# Side-chain replacements in a nanobody designed against archease

The target is a bacterial archease, and the binder is a nanobody of 114 residues, numbered sequentially along the chain. The structures and binding effects described here are plausible, but all are computed and none has been measured.

Target sequence: MIPYEFIEHTADIGIKVKGDSPQDVFIDAARGMFNIIADTRRIKPKEQIEITQEAQGYDELLRGWLSELLYQFSVSGIVFNEFSIQSLSPDAVKAIAWGERAPGQIKTEIKAVTYHELEFKQTKDGYEARVIFDV

Starting nanobody sequence: QVQLVETGGGLVQPGGSLRLSCTASGFSFRTQPMTWYRQAPGKQRELVAVIGGITDYTNYTDSVRGRFTISRDNTKNMVYLQMNSLKPEDTAVYYCNVYGSDSWGQGTQVTVSS

Predicted starting complex, target first:
């Protein structure tokens, strides 16, 4: 008989993002993800990377966009807080992201950007997305 | 259809001030970091100032720090450069831009001469 048992914990965090354009939604979603990870108000945009992603449709592209930024954070330690999208279509994004290494500012580890309840849609008032992170 | 229109340049004596304006259209201005560049005759275009899109970060090249101030008004889609204590070395065509863009407006001429 095992002397312990596993306890289920709900650790998922999600964001909802509204914007006037797909570009605004992509940038504000990235902002939201890194605000979960760290206190981004103290981050200086000193170091930059280029991001390219391709997918089929804005919802898969958004997940890919956030996943690539998360990957770049995981390998470089750079917390990103400023973004410039060079081009965006339903199938591709090209962008530049800036930030700096800030190990003292880390709040929460995000393990993955999930497909769970992933949504990107056009509304009467603009565009809206929902993303769930595995933390 | 990114359009960036710079205005506010002119002839000014050393020690004078000018305020440059940049009207932006054709893109989502609120979220984009904006820059001012300048190009003097016979020189390469150089970064002067940067302002964040989703942050309040600003930064300046050393030669203008303390004299120039970048600002933005997201309700008007405008970027400004307040230039104080102008020097002859500040003579250049000034351009605003979205970082990473290869498309440039016509710029606005600033001439500082006694």
């Amino acid at each position: 008989m095992i002397p312990y048992e596993f306890i289920e914990h709900t650790a998922d965090i999600g964001i909802k993002v509204k914007g006037d354009s797909p570009q605004d939604v992509f940038i504000d979603a990235a902002r939201g993800m890194f605000n979960i990870i760290a206190d981004t108000r103290r981050i200086k945009p000193k170091e930059q990377i280029e991001i390219t992603q391709e997918a089929q449709g804005y919802d898969e592209l958004l997940r890919g966009w956030l996943s690539e930024l998360l990957y770049q954070f995981s390998v470089s330690g750079i917390v990103f807080n400023e973004f410039s999208i060079q081009s965006l279509s339903p199938d591709a994004v090209k962008a530049i992201a800036w930030g700096e290494r800030a190990p003292g500012q880390i709040k929460t580890e995000i393990k993955a950007v999930t497909y769970h309840e992933l949504e990107f849609k056009q509304t009467k008032d603009g565009y809206e997305a929902r993303v769930i992170f595995d933390v | 259809q990114v359009q960036l229109v710079e205005t506010g340049g002119g002839l000014v004596q050393p020690g004078g001030s000018l305020r440059l304006s940049c009207t932006a259209s054709g893109f989502s201005f609120r979220t984009q970091p904006m820059t001012w560049y300048r190009q003097a005759p016979g020189k390469q275009r150089e970064l002067v100032a940067v302002i964040g899109g989703i942050t309040d970060y600003t930064n300046y090249t050393d030669s203008v720090r303390g004299r120039f101030t970048i600002s933005r008004d997201n309700t008007k889609n405008m970027v400004y450069l307040q230039m104080n204590s102008l020097k002859p070395e500040d003579t250049a065509v000034y351009y605003c831009n979205v970082y990473g863009s290869d498309s440039w407006g016509q710029g606005t001429q600033v001439t500082v001469s006694s």

The site joins a helical surface of the target (Gln23, Asp24, Ile27, Asp28, Arg31) to strand residues Asn81 through Gln86, Ile96 and Trp98, with Pro45 in a loop. Of the binder's three complementarity-determining loops, CDR1 faces the helix and reaches the strands, CDR2 lies around target Glu82, and CDR3 approaches target Trp98. Each trial modifies the running best, initially the starting design.

## Trial 1: I54F, Y99W and S101G

Binder Ile54, in CDR2, lies against target Ile27, Arg31 and Asn81 through Phe83. In CDR3, Tyr99 meets target Ile96 and Trp98 and hydrogen-bonds to Gln48, Ser84 and Gln86, while Ser101 grazes Gln86. Applied together, the replacements are predicted to favor binding, and they are carried forward.

Phe54 rests on target Asp28 and Arg31, and Gly101 makes no lasting contact. Trp99 lies against target Pro45 and Trp98, keeping the backbone hydrogen bond to Ser84. Its broad indole may suit those nonpolar rings, although no single replacement can be credited.

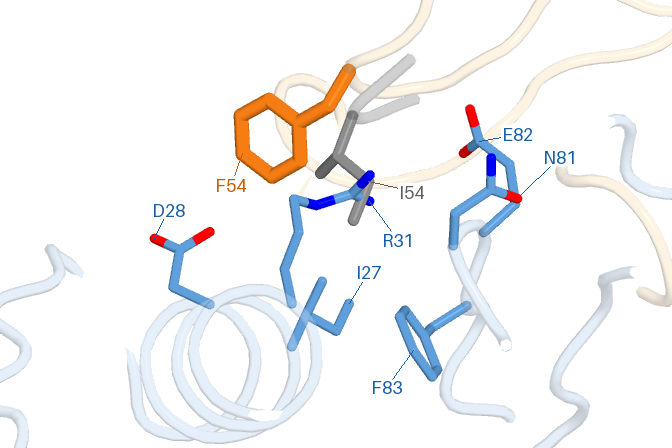
I54F is shown near target Ile27, Asp28, Arg31 and Glu82, with the old side chain gray, the new one orange and target residues blue. Here and below, any dashes link polar atoms that lie close in one sampled model; the text counts only contacts that most of the models share.

## Trial 2: F27L, G52R and G53P

Binder Phe27 in CDR1 brushes target Gln23. In CDR2, Gly52 grazes target Glu82, to which the Gly53 backbone hydrogen-bonds. With all three replaced, the nanobody is predicted to be a far looser binder than the running best.

No reliable complex emerges. Proline lacks a backbone amide hydrogen and arginine needs room, so either could disturb the turn beside Glu82.

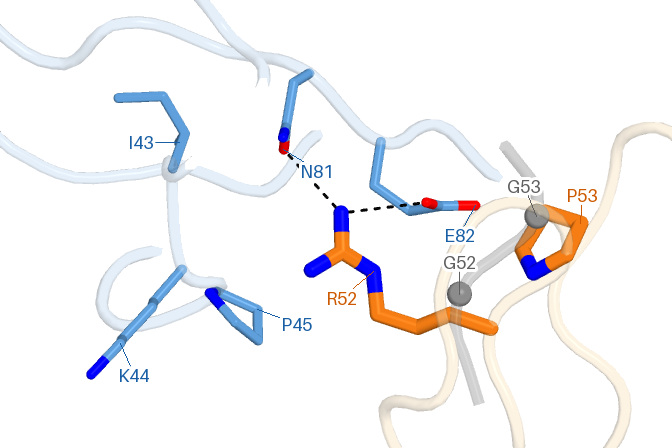
G52R and G53P are shown with target Lys44, Pro45, Asn81 and Glu82.

## Trial 3: T31Y, F54N and W99L

Binder Thr31 hydrogen-bonds to target Asp24 and touches Ile27, Phe54 covers target Asp28 and Arg31, and Trp99 meets target Pro45 and Trp98. This combination greatly weakens the predicted interaction.

The binder's placement becomes uncertain. Tyrosine may be too bulky against the helix, and two aromatic contacts are removed at once, so the causes cannot be separated.

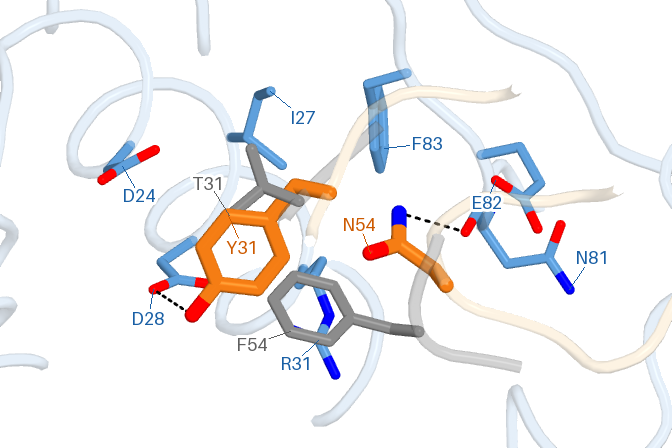
T31Y and F54N are shown with target Asp24, Ile27, Asp28 and Arg31.

## Trial 4: S28N, P33I and W99I

In the binder's CDR1, Ser28 hydrogen-bonds to target Ser21, Gln23 and Asp24. Binder Pro33 and Trp99 both lean on target Trp98. Following these replacements, the nanobody is expected to bind much less tightly.

The model settles on no dependable arrangement. Isoleucine preserves hydrophobicity, but may reproduce neither proline's rigidity nor tryptophan's flat face.

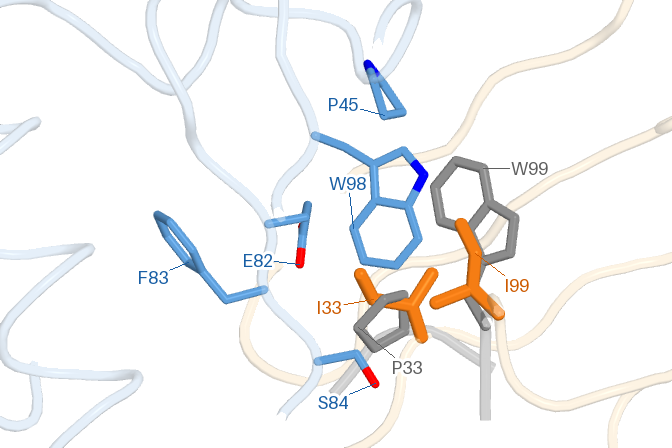
W99I and P33I are shown with target Pro45, Ser84 and Trp98.

## Trial 5: Q32N and W99L

Binder Gln32 spans target Ile27 and Ser84 and hydrogen-bonds to the Ile85 backbone, while Trp99 covers target Pro45 and Trp98. Relative to the running best, the pair sharply weakens the computed association.

The new contacts cannot be assigned. Asparagine keeps the amide but may fall short of the strand, though the accompanying leucine could account for the loss.

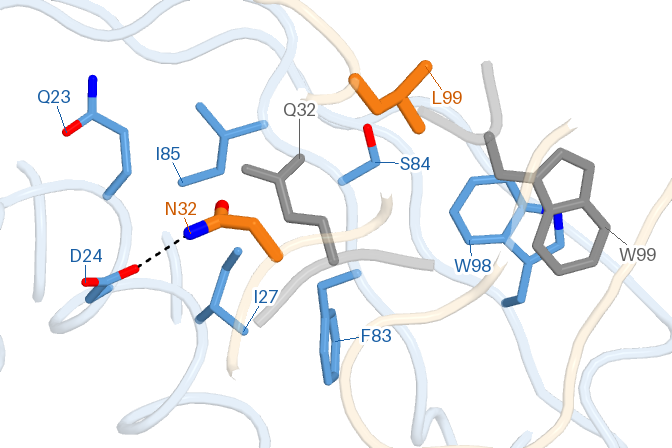
Q32N and W99L are shown with target Ile27, Ser84, Ile85 and Trp98.

## Trial 6: S28V and F54N

Binder Ser28 hydrogen-bonds around target Asp24, and Phe54 lies over target Asp28 and Arg31. Applied to the running best, these replacements strongly disfavor predicted binding.

No trustworthy binding geometry results. Valine removes a hydroxyl from a polar patch and asparagine removes nonpolar surface, either of which might be responsible.

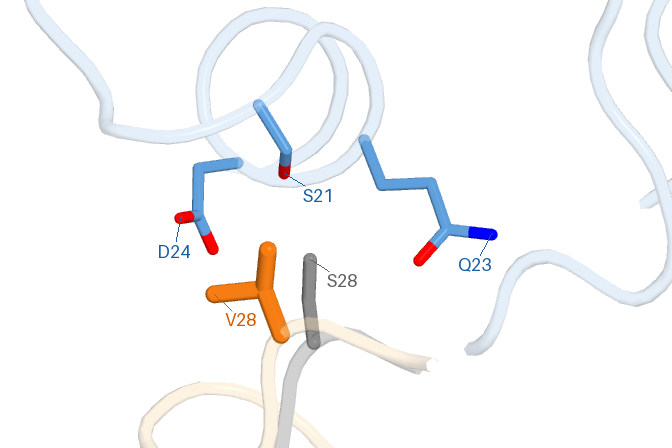
S28V, laid onto the earlier design's pose, is shown with target Ser21, Gln23 and Asp24.

## Trial 7: G52K and Y57M

In CDR2, binder Gly52 skims target Glu82, and Tyr57 rests on target Pro45. The variant carrying both replacements is modelled as a much looser binder.

Its orientation is unresolved. Lysine might in principle pair with Glu82, but it could crowd the turn, and methionine offers Pro45 no ring.

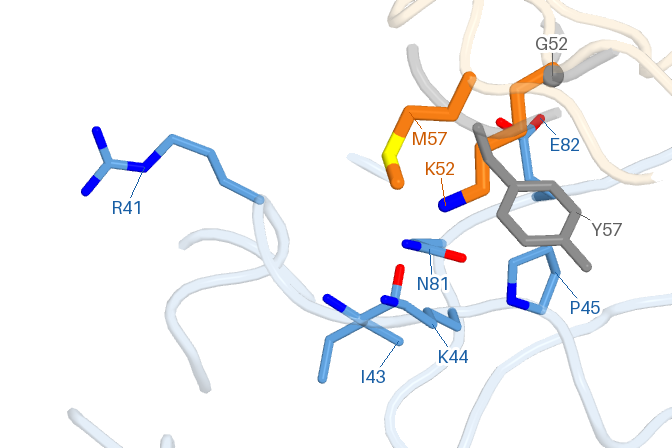
G52K and Y57M, laid onto the earlier design's pose, are shown with target Lys44, Pro45 and Glu82.

## Trial 8: Y57H

Here only binder Tyr57, the neighbor of target Pro45, is replaced. The change severely weakens the predicted interaction.

The complex can no longer be modelled with confidence. Histidine is aromatic but smaller and more polar, which suggests that Pro45 needs a broader, more hydrophobic partner.

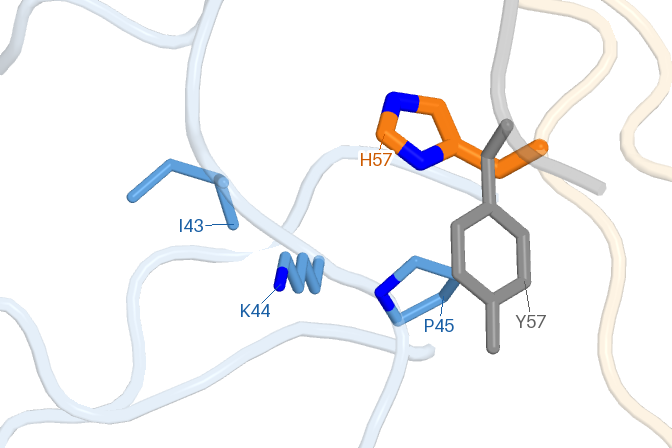
Y57H is shown with target Ile43, Lys44 and Pro45.

## Trial 9: R30A, P33G and W99K

Binder Arg30 in CDR1 forms a salt bridge with target Asp24, while Pro33 and Trp99 flank target Trp98. After these replacements, the nanobody is expected to bind far less tightly.

No convincing pose is found. Losing a charge pair, a loop constraint and an aromatic surface could each contribute.

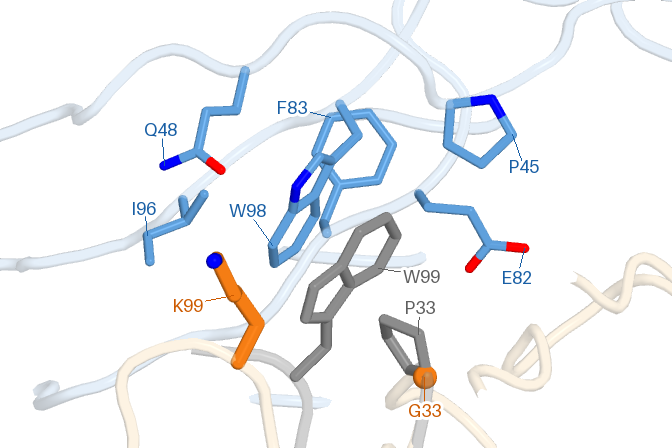
W99K and P33G, laid onto the earlier design's pose, are shown with target Pro45, Ile96 and Trp98.

## Trial 10: W99L

Binder Trp99, which contacts target Pro45 and Trp98, is now replaced alone. Relative to the running best, leucine greatly weakens the computed association.

The binder has no well-defined placement, suggesting that an aliphatic side chain cannot span this surface as an aromatic ring does. This replacement could by itself explain trials 3 and 5, leaving their other changes unjudged.

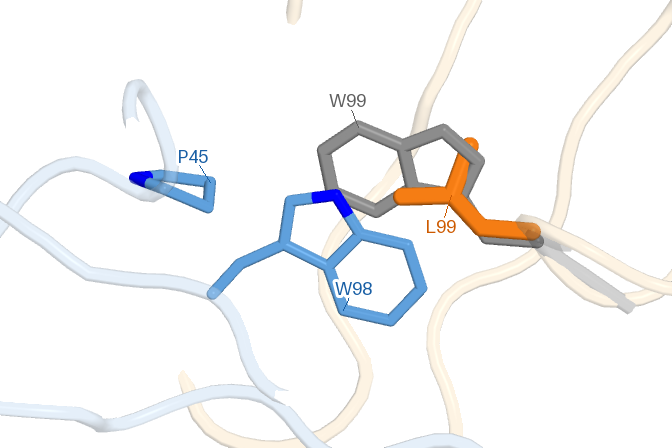
W99L is shown with target Pro45 and Trp98.

## Trial 11: F29V

Binder Phe29 lies in CDR1 without persistent target contact. Its replacement is predicted to favor binding, and it joins the running best.

Val29 also stays clear of the target. The binder's Ser28 backbone bond moves from target Gln23 to Asp24, and binder Thr55 settles against target Glu82. Binder Arg30, however, loses its salt bridge and approaches the like-charged target Arg31. These mixed changes do not explain the gain, which may reflect how the loop sits.

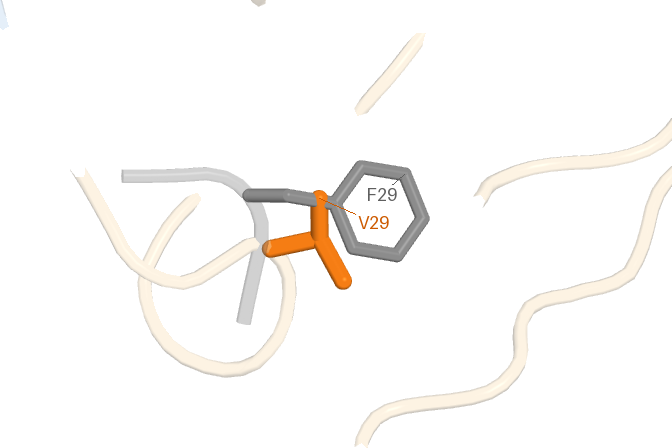
F29V is shown, with no target residue close enough to be drawn.

## Trial 12: G100N

Binder Gly100 in CDR3 hydrogen-bonds through its backbone to target Gln86. With asparagine there, the nanobody is predicted to be a looser binder than the running best.

Asn100 touches Gln86 without that bond. Binder Val98 loses contact with target Ser84, and Trp99 with target Pro45, so the added side chain probably displaces CDR3.

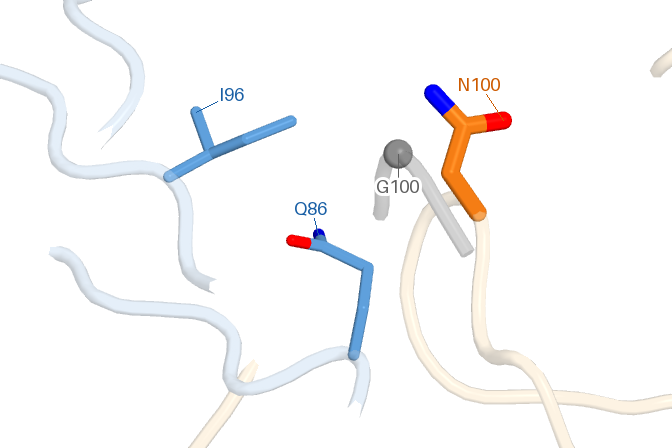
G100N is shown with target Gln86 and Ile96.

## Trial 13: G52F and T55P

Binder Gly52 lies at the fringe of target Glu82, which Thr55 holds through both backbone and side-chain hydrogen bonds. Replacing the two greatly weakens the modelled interaction.

Phe52 reaches target Pro45, Glu82 and Trp98, but Pro55 abandons Glu82 and only grazes target Arg41. Binder Phe54 leaves target Arg31, and Trp99 leaves Pro45. The new ring may therefore gain its contacts at its neighbors' expense, while proline cannot donate threonine's hydrogen bonds.

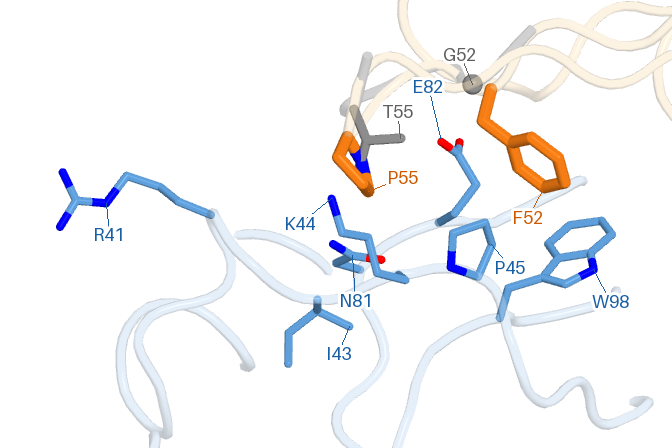
T55P and G52F are shown with target Arg41, Pro45, Glu82 and Trp98.

## Trial 14: S28K, F54N and G100Q

Binder Ser28 hydrogen-bonds to target Asp24, Phe54 now lies against target Arg31 and Asn81, and Gly100 bonds to target Gln86. Following these replacements, the nanobody is expected to bind much less tightly.

Lys28 forms a salt bridge with target Asp24, Asn54 hydrogen-bonds to target Arg31, and Gln100 to target Gln48. Yet the pose shifts, separating binder Thr31 from Asp24 and binder Gln32 from target Ile27. The new polar pairs apparently fail to compensate for the disturbed fit of CDR1.

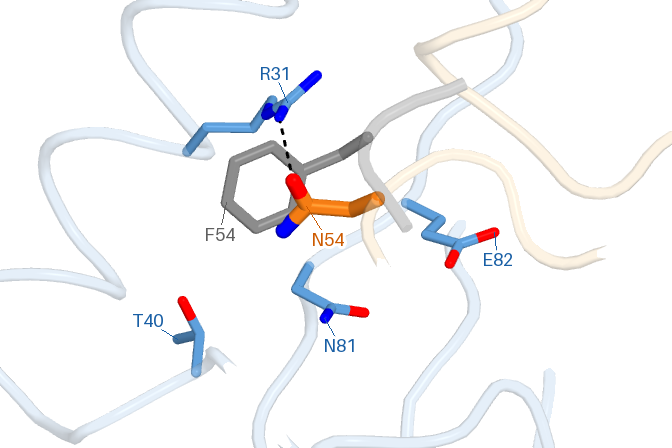
F54N is shown with target Arg31, Thr40, Asn81 and Glu82.

## Trial 15: G100A

Binder Gly100, with its backbone bond to target Gln86, receives just a methyl group. Relative to the running best, this weakens the predicted association.

Ala100 merely brushes Gln86, and binder Val98 and Trp99 lose the same contacts as with asparagine. The position seems to need glycine's small size or backbone freedom.

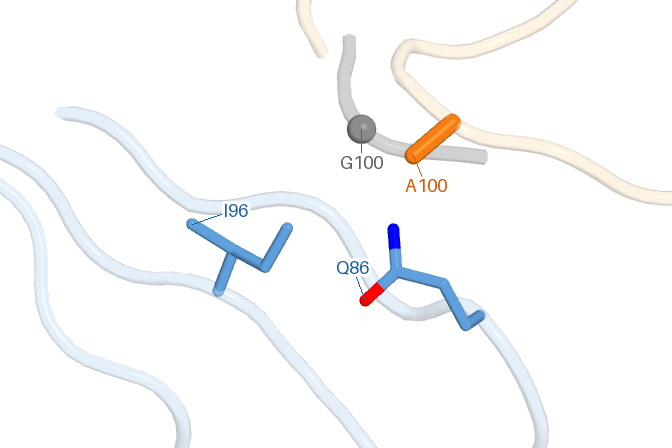
G100A is shown with target Gln86 and Ile96.

## Trial 16: F27V and F54M

Binder Phe27 skims target Ser21, Gln23 and Asp24. Phe54 contacts target Arg31 and Asn81, with a backbone bond to Glu82. Applied to the running best, the replacements are predicted to favor binding, and both are retained.

Val27 makes no stable contact, and Met54 only grazes target Arg31. Binder Arg30 regains its salt bridge with target Asp24 and moves away from Arg31, to which the binder's Thr31 backbone now bonds, although Ser28 and Thr55 lose backbone bonds. The smaller side chains may let CDR1 sit better against the helix, but their contributions are not isolated.

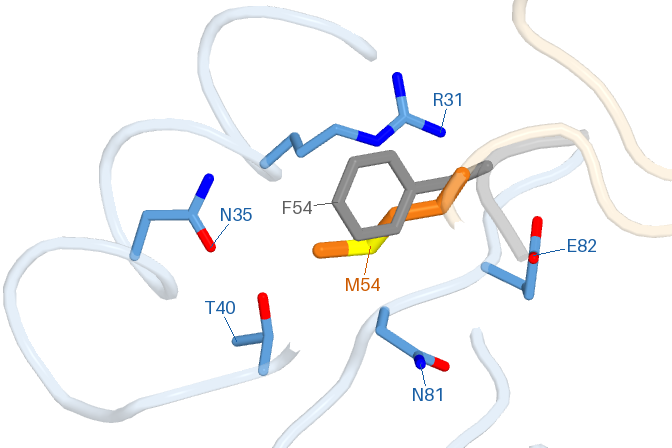
F54M is shown with target Arg31, Asn35, Asn81 and Glu82.

## Trial 17: R30K, T55S and G100R

Binder Arg30 pairs with target Asp24 and Asp28, Thr55 lightly touches target Asn81 and Glu82, and Gly100 bonds to target Gln86. The resulting nanobody is predicted to be a far looser binder than the running best.

Its position on the target is indeterminate. Arginine at 100 is a likely cause, given the effect of even alanine there, but lysine may also bridge the aspartates less well.

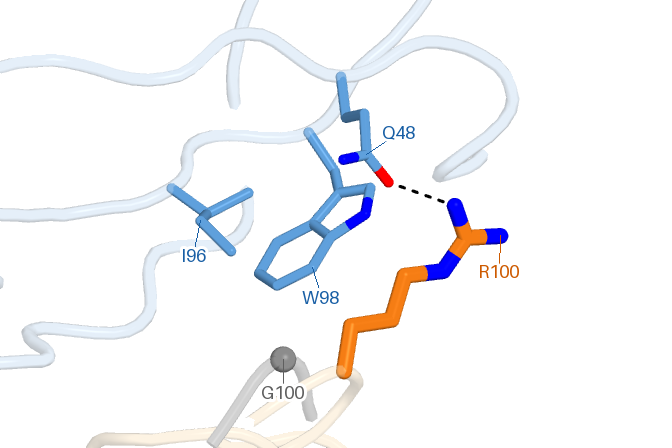
G100R is shown with target Gln48, Ile96 and Trp98.

## The final design

The best design is that of trial 16, which carries F27V, F29V, I54M, Y99W and S101G. Its interface is modelled with confidence, and its predicted binding is far better than that of the starting design.

Final nanobody sequence: QVQLVETGGGLVQPGGSLRLSCTASGVSVRTQPMTWYRQAPGKQRELVAVIGGMTDYTNYTDSVRGRFTISRDNTKNMVYLQMNSLKPEDTAVYYCNVWGGDSWGQGTQVTVSS

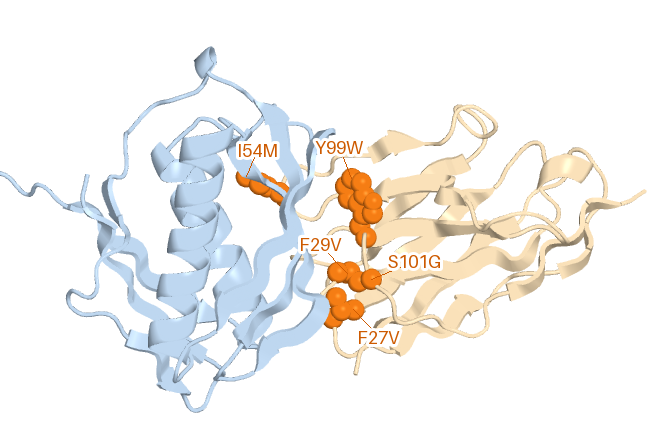
The final complex is shown with the target pale blue, the binder pale orange and the side chains that differ from the start as orange spheres.

## What the target asks of a binder

The predictions favor large aromatic side chains around target Pro45 and Trp98, supplied by binder Tyr57 and Trp99, together with glycine at 100 for the backbone bond to target Gln86. Single replacements support these preferences directly.

The rest of the interface is supported by contacts and combined replacements. Binder Arg30 supplies positive charge to target Asp24 and Asp28, and the compact Thr31 offers a hydroxyl to Asp24 beside target Ile27. Binder Gln32 reaches the target's Ile85 backbone, Pro33 rests on target Trp98, and the Gly53 backbone bonds to target Glu82. At the margins, the predictions favor valine at binder position 29 and, as a pair, valine at 27 with methionine at 54.

They disfavor leucine at binder position 99, histidine at 57 and added side chains at 100. Bulk at 52, proline at 53 or 55 and asparagine at 54 also warrant caution, although each appears only alongside other replacements. New contacts appear to be of little value here when they displace the existing ones.